# Antibody mutations against lumazine synthase

Let's begin with the surface our antibody covers: two helical stretches and an adjoining loop, where charged side chains lie among hydrophobic ones. It belongs to bacterial 6,7-dimethyl-8-ribityllumazine synthase, an enzyme of riboflavin biosynthesis.

Here is the target: MTKKRFAVVASRFNEEVTDRLLASCLKTLKAHGVAERSVKVVRVPGGFELPWTVAELARSKRYDAVVALGCVLRGSTPQNDHISRATVTHLQRISLDTRVPVVLGVITPNTWAQAVARTKGALDRGKEAAEAALAMAALKGAL

And here is our starting antibody Fv: VH: QVQLVQSGAEVKKPGASVKVSCKAFGYTLTDSDIHWVRQAPGQGLEWVGWIIPENDDKNYAQKFQGRVTMTRDTSISTAYMELSRLRSDDTAVYYCARNSDHSFGLDIWGQGTMVTVSS VL: DIQMTQSPSSVSASVGDRVTIACRASESVYFLLNWYQQRPGKAPQLLIYAADKLQSGVPSRFSGSGSGTDFTLTINSLQPEDFATYYCQQSVTNYYTFGGGTKLEIK

This is the structural model for those sequences.
Amino acid sequence: MTKKRFAVVASRFNEEVTDRLLASCLKTLKAHGVAERSVKVVRVPGGFELPWTVAELARSKRYDAVVALGCVLRGSTPQNDHISRATVTHLQRISLDTRVPVVLGVITPNTWAQAVARTKGALDRGKEAAEAALAMAALKGAL
Amino acid sequence: QVQLVQSGAEVKKPGASVKVSCKAFGYTLTDSDIHWVRQAPGQGLEWVGWIIPENDDKNYAQKFQGRVTMTRDTSISTAYMELSRLRSDDTAVYYCARNSDHSFGLDIWGQGTMVTVSS
Amino acid sequence: DIQMTQSPSSVSASVGDRVTIACRASESVYFLLNWYQQRPGKAPQLLIYAADKLQSGVPSRFSGSGSGTDFTLTINSLQPEDFATYYCQQSVTNYYTFGGGTKLEIK
């Protein structure tokens, strides 16, 4: 009996990539028996908005796991590195503070080709994020 | 200046194999995916599959599983599609195309390779 | 597999007309929908990507709209060079799928 509920928060920054990550994540959840009505999808403008939104969803206690999806192309500027690190750090903190699993599906490829590769095939990060969410939701229920 | 140049037309007998080449100019082959799309005379476009030249990952339409092989040689900037056990309904123009450097749209297409299968 | 259905399969129109071509997906493709133009004897050319974004060099008389399962390509003030076949194509799954095409003929 799959009564688990999930929230998936997807950034609109690099939206074609994040739409692919989202589509793959949702397809994977469906393939594992999660009903569409059991998955809340939320869109945010960019990676900077992911932690706040994930925190609101996690604090609500309505979800067995929250997935964060995003794409930040690493440029030559150190600002993209700072944003990526801040996002990962805060997402981990939210998970620990709320005791709700938060799954990181924010990719930081160096090139567009690397971003595309992570949306399909062996490196499909959207599929991996869904699988991690399922595993962590099950683990949380067993602890 | 970005372009994909394909090998020339081929005439084959049923049961044979064909290997079409697609050479990239003006960009690095590993910077995009290569898709193969065919078009039978008077018909629409039919997706055959893709290859990711960066890591050699690939995926084929169900109809072509077991008959198509997509490969690449990054040292000569060339992708290949091989179709085996040819039959008359494989007669088509075969295109290679790449995804754009900012979308999943196929923005550069090769000129096409006519493959004719006749007894 | 996601099925892509185009309508109409053909349309006759005059220069200056407004033409609308529909594309329907059997399940949601989000915004990952592309449009191509193919002139006779030529390779296809990308017109629209991500449902509504114009490819570089494409005239502004072309526009795309829609999301999810229902999409539209619109050509305002049809020109002689626009008589071609138009294809939609989804890029949301690992199995890219083209619509059956819409042939636009001069009246």
């Amino acid at each position: 009996m799959t009564k688990k509920r999930f929230a998936v928060v997807a950034s609109r920054f690099n939206e074609e990539v994040t739409d692919r990550l989202l589509a793959s994540c949702l397809k994977t959840l469906k393939a594992h028996g999660v009903a569409e009505r059991s998955v809340k999808v939320v869109r945010v403008p960019g990676g900077f908005e992911l932690p706040w939104t994930v925190a609101e969803l996690a604090r609500s206690k309505r979800y067995d796991a929250v997935v964060a999806l995003g794409c930040v192309l690493r440029g030559s500027t150190p600002q993209n590195d700072h944003i990526s690190r801040a996002t990962v750090t805060h997402l981990q903190r939210i998970s620990l503070d709320t005791r709700v699993p938060v799954v990181l599906g924010v990719i930081t490829p160096n090139t567009w080709a690397q971003a595309v590769a992570r949306t399909k095939g062996a490196l499909d990060r959207g599929k991996e994020a869904a699988e991690a969410a399922l595993a962590m939701a099950a683990l949380k229920g067993a602890l | 200046q970005v372009q994909l140049v394909q090998s020339g037309a081929e005439v084959k007998k049923p049961g044979a194999s064909v290997k079409v080449s697609c050479k990239a100019f003006g960009y690095t082959l590993t910077d995009s995916d290569i898709h193969w799309v065919r078009q039978a005379p008077g018909q629409g476009l039919e997706w055959v599959g893709w290859i990711i030249p960066e890591n050699d990952d690939k995926n084929y339409a169900q109809k072509f599983q077991g008959r198509v092989t997509m490969t690449r040689d990054t040292s000569i900037s060339t992708a290949y599609m091989e179709l085996s056990r040819l039959r008359s309904d494989d007669t088509a123009v075969y295109y290679c195309a790449r995804n754009s450097d900012h979308s999943f749209g196929l923005d550069i297409w090769g000129q096409g390779t006519m493959v004719t299968v006749s007894s | 597999d996601i099925q892509m259905t185009q309508s109409p399969s053909s349309v006759s129109a005059s220069v200056g007309d407004r033409v609308t071509i529909a594309c329907r997906a059997s399940e949601s493709v989000y915004f990952l929908l592309n449009w191509y133009q193919q002139r006779p004897g030529k390779a296809p050319q990308l017109l629209i990507y991500a449902a509504d974004k114009l490819q570089s060099g494409v005239p502004s008389r072309f526009s795309g709209s829609g999301s999810g399962t229902d999409f539209t390509l619109t050509i305002n003030s049809l020109q002689p060079e626009d008589f071609a076949t138009y294809y939609c194509q989804q890029s949301v799954t690992n199995y890219y799928t083209f619509g059956g095409g819409t042939k636009l003929e001069i009246k």

Every structure and outcome here is computed, and none has been confirmed by experiment. Binder residues carry H: for the heavy chain or L: for the light, and target residues have no prefix. Numbering is sequential along each chain and follows no antibody scheme.

At the outset, the light chain covers the helix from Glu16 to Ala23, with CDR-L3 gathered around Arg20. The heavy chain covers the region from Val116 to Ala122, and H:Phe104 spans both helices. Each variant is built on and compared with the best design so far, which we call the parent sequence.

## L:Tyr30Asp and L:Leu32Trp

The binder bearing L:Tyr30Asp and L:Leu32Trp is predicted to fall far short of the parent sequence. In the parent's CDR-L1, the tyrosine rests against Leu22 and Ala23, and the leucine against Glu16, Asp19 and Arg20. The variant cannot be placed reliably on the target. A new charge beside hydrophobic residues may be at fault, or an oversized ring, but we cannot separate the two.

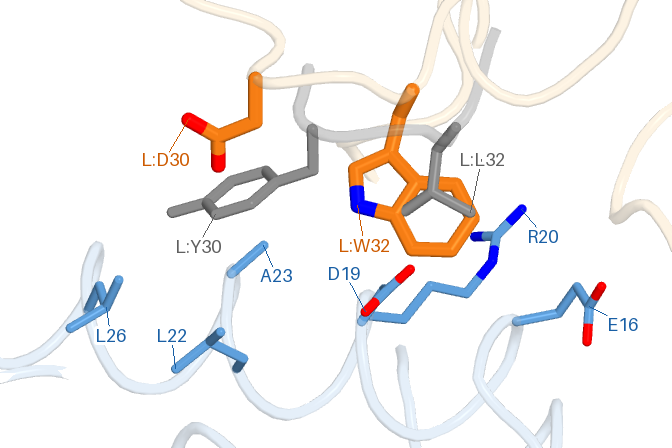
L:Tyr30Asp and L:Leu32Trp, with old side chains in gray, new ones in orange, and target residues including Asp19, Arg20 and Leu22 in blue. Here and below, any dashes link polar atoms that lie close in one sampled model; a bond that most other predictions lack is treated as absent in the text.

## L:Tyr96Glu

Against the target, the L:Tyr96Glu variant is predicted to perform better than the parent sequence. This CDR-L3 tyrosine only grazes Arg20 and Lys120, whereas glutamate forms a salt bridge with Arg20. An acid plausibly suits these basic neighbors, and we carry it forward.

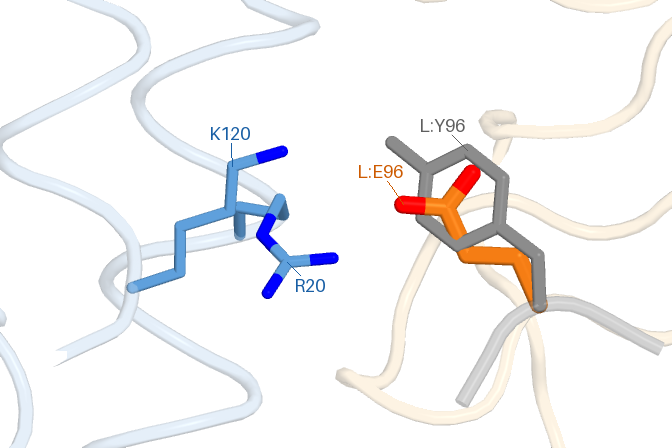
L:Tyr96Glu beside the target's Arg20 and Lys120.

## H:Asp33Tyr and L:Ser91Glu

With H:Asp33Tyr and L:Ser91Glu present, the binder's hold is expected to loosen greatly. In the parent, the CDR-H1 aspartate pairs with Lys120, and the CDR-L3 serine makes a backbone hydrogen bond to Arg20. No trustworthy arrangement emerges for the variant, so crowding by either larger side chain is only a guess.

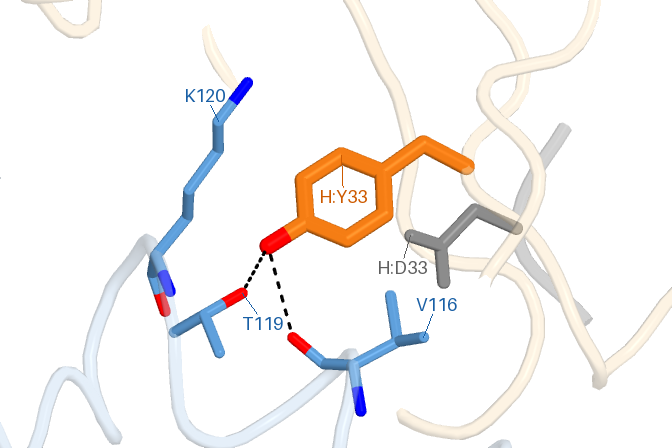
H:Asp33Tyr with the target's Val116, Thr119 and Lys120.

## H:Asp33Leu

For H:Asp33Leu, the forecast is little change in affinity. Leucine gives up the Lys120 salt bridge but nestles against Val116, Ala117 and Lys120. Meanwhile H:Phe104 takes over from H:Ile52 in touching Lys120, and L:Glu96 loses its bridge to Arg20. New packing may offset the lost charge pairs. We keep the parent sequence.

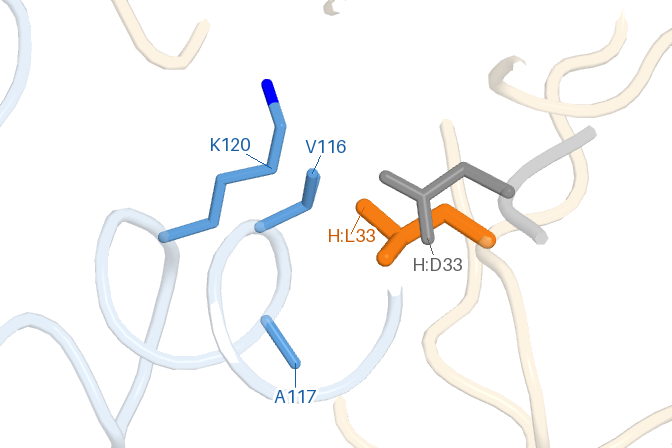
H:Asp33Leu among the target's Val116, Ala117 and Lys120.

## L:Thr93Trp and L:Asn94Asp

The binder bearing L:Thr93Trp and L:Asn94Asp outperforms the parent sequence in the prediction. In CDR-L3, tryptophan keeps threonine's backbone hydrogen bond to Arg20 and also lies against Ala23 and Lys27. Aspartate loses asparagine's hydrogen bond to Arg20, merely brushing that residue and Lys120.

Notice that Arg20 also loses its backbone hydrogen bond with L:Val92 and its salt bridge with L:Glu96. The broad indole ring may repay these losses, though the pair does not tell us which mutation helps. Both go forward.

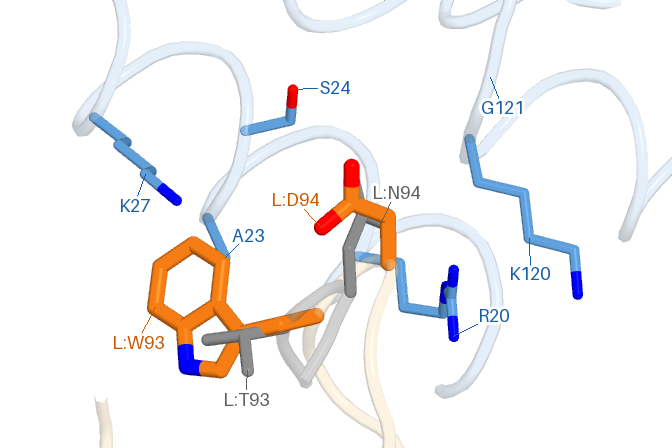
L:Thr93Trp and L:Asn94Asp near the target's Arg20, Ala23, Lys27 and Lys120.

## H:His102Tyr

The H:His102Tyr variant is computed to perform worse against the target than the parent sequence. Either ring at this CDR-H3 position makes only glancing contact with Glu16 and Trp112, so the contacts leave the decline unexplained.

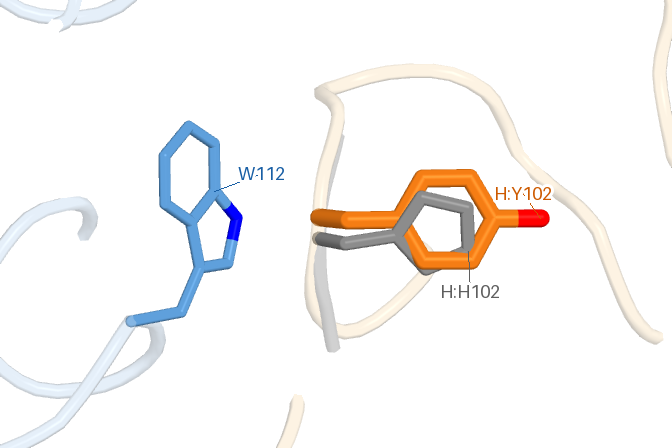
H:His102Tyr beside the target's Trp112.

## H:Asp33Leu and H:Trp50Ser

Put in H:Asp33Leu and H:Trp50Ser together, and the modelled grip loosens sharply. Leucine trades the Lys120 salt bridge for contact with Val116. In CDR-H2, serine hardly reaches Lys120, where tryptophan covers both Lys120 and Gly121. Hydrogen bonds from H:Asp57 to Ala122 and L:Ser91 to Arg20 disappear, although H:Glu54 picks up Gln114 and L:Asp94 settles against Lys120.

Since the leucine alone is roughly neutral in an earlier parent, we suspect the missing tryptophan, or the combination.

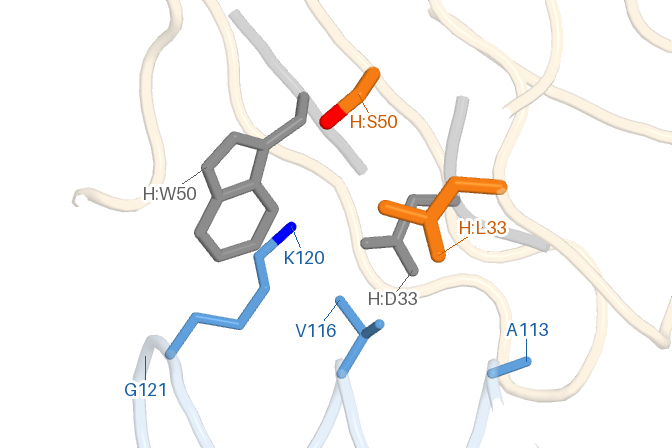
H:Asp33Leu and H:Trp50Ser with the target's Val116, Lys120 and Gly121.

## L:Trp93Gln

For L:Trp93Gln, the prediction flags a large loss of affinity. Glutamine only skims Arg20 and Lys27, giving up the backbone hydrogen bond to Arg20 and the packing against Ala23 and Lys27. Elsewhere, H:Ser103 loses a backbone hydrogen bond to Trp112, and L:Asp94 comes close to the like-charged Asp124. This single mutation supports the idea that the tryptophan helps seat CDR-L3, and the tryptophan stays.

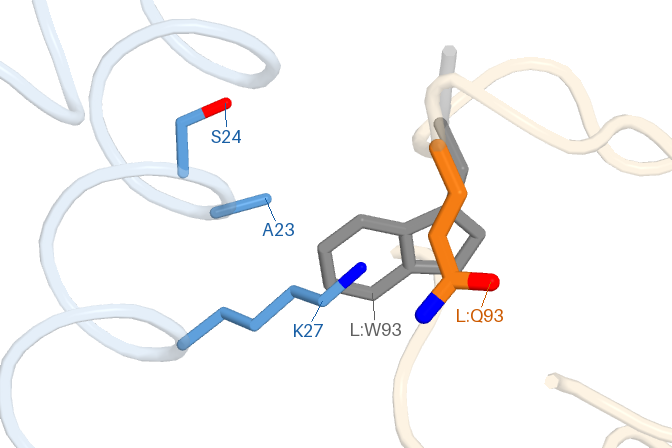
L:Trp93Gln facing the target's Ala23, Ser24 and Lys27.

## L:Val92Phe

The binder bearing L:Val92Phe is predicted to underperform the parent sequence by a wide margin. This CDR-L3 valine scarcely meets Arg20 and Ala23. Phenylalanine reaches Leu26, Lys27 and Lys30, but the antibody shifts on the target. H:Phe104 leaves Glu16 and Val17 for Asp19, L:Tyr30 gains Leu26 and Glu36, and H:Ser103 loses its bond to Trp112. The extra bulk seems to buy its contacts by displacing more useful ones.

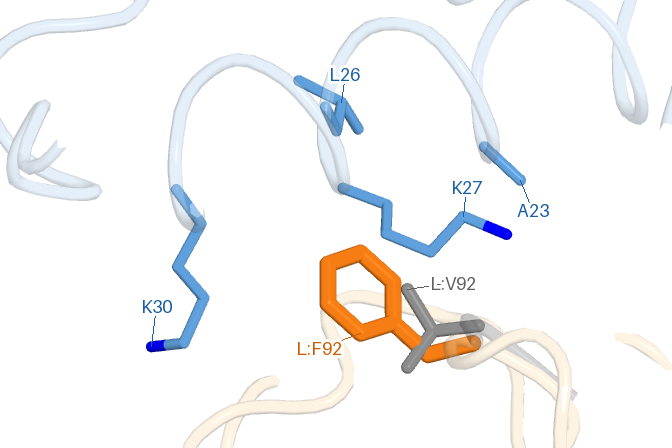
L:Val92Phe near the target's Leu26, Lys27 and Lys30, with the parent laid onto the variant's pose.

## L:Phe31Lys

Against the target, the L:Phe31Lys variant does better than the parent sequence, as modelled. In CDR-L1, phenylalanine lightly touches Glu15 and Asp19, and lysine lightly touches Asp19 alone. A positive charge may suit this acidic edge, but no salt bridge appears, so the contacts do not settle the reason. The lysine joins the parent sequence.

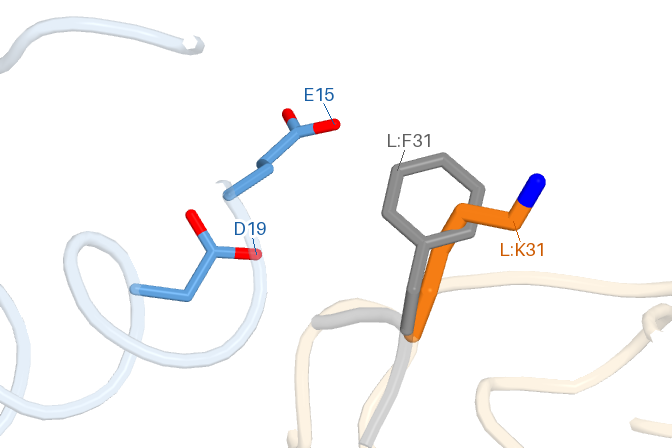
L:Phe31Lys near the target's Glu15 and Asp19.

## H:Asp101Asn

With H:Asp101Asn in place, the binder's hold is expected to stay about the same. Both side chains sit in CDR-H3 just within reach of Trp112, and elsewhere L:Tyr30 gains contact with Leu22. The charge here appears to matter little, and we retain the aspartate.

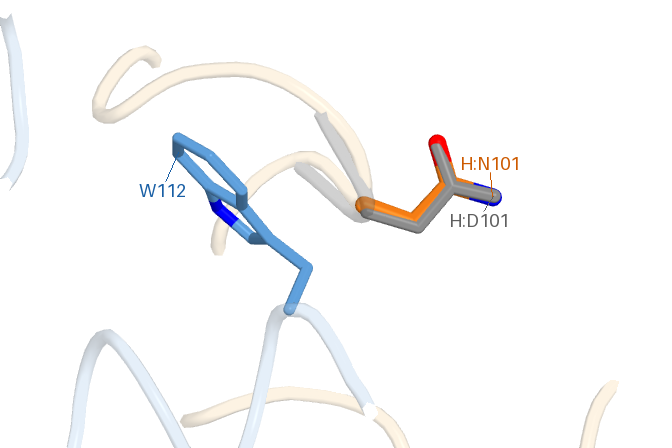
H:Asp101Asn next to the target's Trp112.

## H:Thr30Met and L:Ala50Leu

For H:Thr30Met with L:Ala50Leu, the calculation points to a steep drop in predicted affinity. The CDR-H1 threonine has no consistent target contact, and methionine just brushes Ala113. In CDR-L2, alanine and leucine both lie against Glu16. Leucine might fit less comfortably, but the contacts show no clear cause and neither mutation is tested alone.

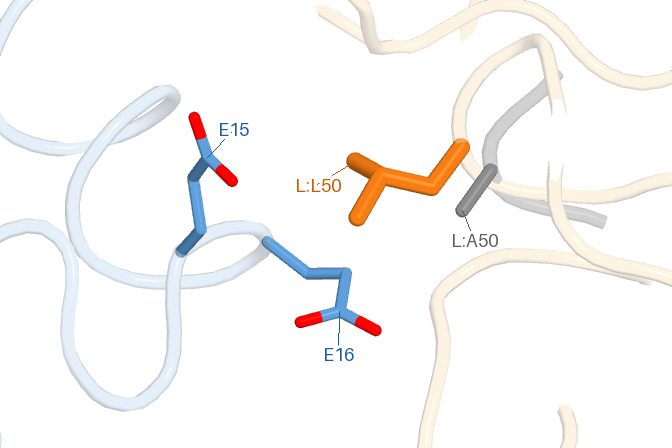
L:Ala50Leu with the target's Glu15 and Glu16.

## L:Tyr30Trp

The binder bearing L:Tyr30Trp trails the parent sequence in the prediction. In this parent, the CDR-L1 tyrosine leans on Asp19 and Ala23, while tryptophan covers Leu22, Ala23 and Leu26. Perhaps the added hydrophobic contact does not make up for leaving Asp19.

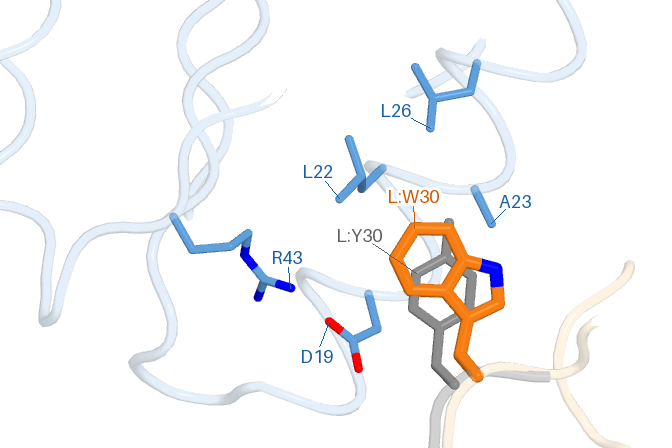
L:Tyr30Trp alongside the target's Asp19, Leu22, Ala23 and Leu26.

## H:Asp57Tyr

The H:Asp57Tyr variant is predicted to fare far worse against the target than the parent sequence. Both residues at this CDR-H2 position touch Gly121, but only aspartate hydrogen bonds to the backbone of Ala122. H:Ile52 also lets go of Lys120, while L:Tyr30 gains Leu22. A short hydrogen bond acceptor probably fits this target loop better than a large ring.

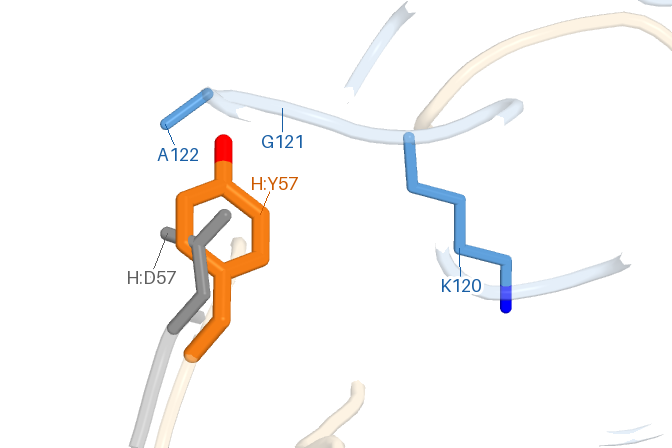
H:Asp57Tyr at the target's Lys120, Gly121 and Ala122.

## The mutations taken together

Our best design carries L:Phe31Lys, L:Thr93Trp, L:Asn94Asp and L:Tyr96Glu, with the heavy chain unchanged. It is predicted to perform far better than the start, and its interface is modelled with confidence.

Here is its sequence: VH: QVQLVQSGAEVKKPGASVKVSCKAFGYTLTDSDIHWVRQAPGQGLEWVGWIIPENDDKNYAQKFQGRVTMTRDTSISTAYMELSRLRSDDTAVYYCARNSDHSFGLDIWGQGTMVTVSS VL: DIQMTQSPSSVSASVGDRVTIACRASESVYKLLNWYQQRPGKAPQLLIYAADKLQSGVPSRFSGSGSGTDFTLTINSLQPEDFATYYCQQSVWDYETFGGGTKLEIK

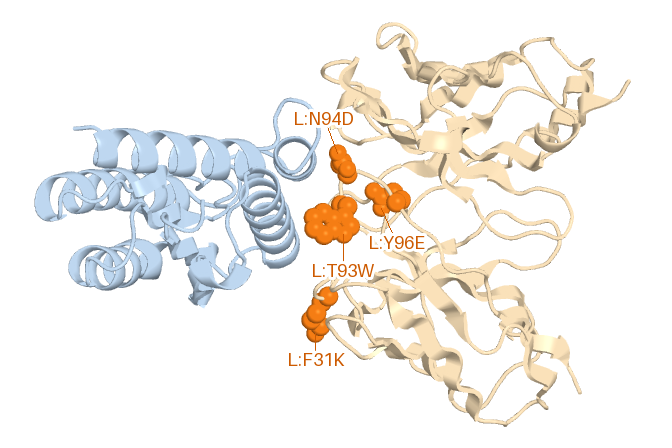
The whole final complex, with the target in pale blue, the binder in pale orange and side chains that differ from the start as orange spheres.

## What does this target want?

Along the helix from Glu16 to Lys27, the predictions favor backbone hydrogen bonds to Arg20 from L:Ser91 and L:Trp93, with the tryptophan lying over Ala23 and Lys27. L:Tyr30, L:Leu32 and the small L:Ala50 supply further packing, and aromatic H:Phe104 bridges to Trp112 and Val116. The predictions also prefer L:Lys31 and L:Glu96 to aromatic residues, perhaps for their complementary charges, although neither forms a salt bridge in the final model.

Around Lys120, they favor bulky H:Trp50, hydrophobic H:Ile52 and a short acceptor, H:Asp57, for the loop backbone. H:Asp33 pairs with the lysine, though leucine does about as well when H:Trp50 is present.

Finally, the predictions argue against shrinking L:Trp93 to glutamine, putting rings in place of L:Val92 or H:Asp57, and enlarging L:Tyr30 or H:His102. Cautions about enlarging L:Leu32, L:Ala50 or L:Ser91, or shrinking H:Trp50, rest only on paired mutations. On this surface, added contacts seem to help only when the antibody stays seated across both helices and the loop.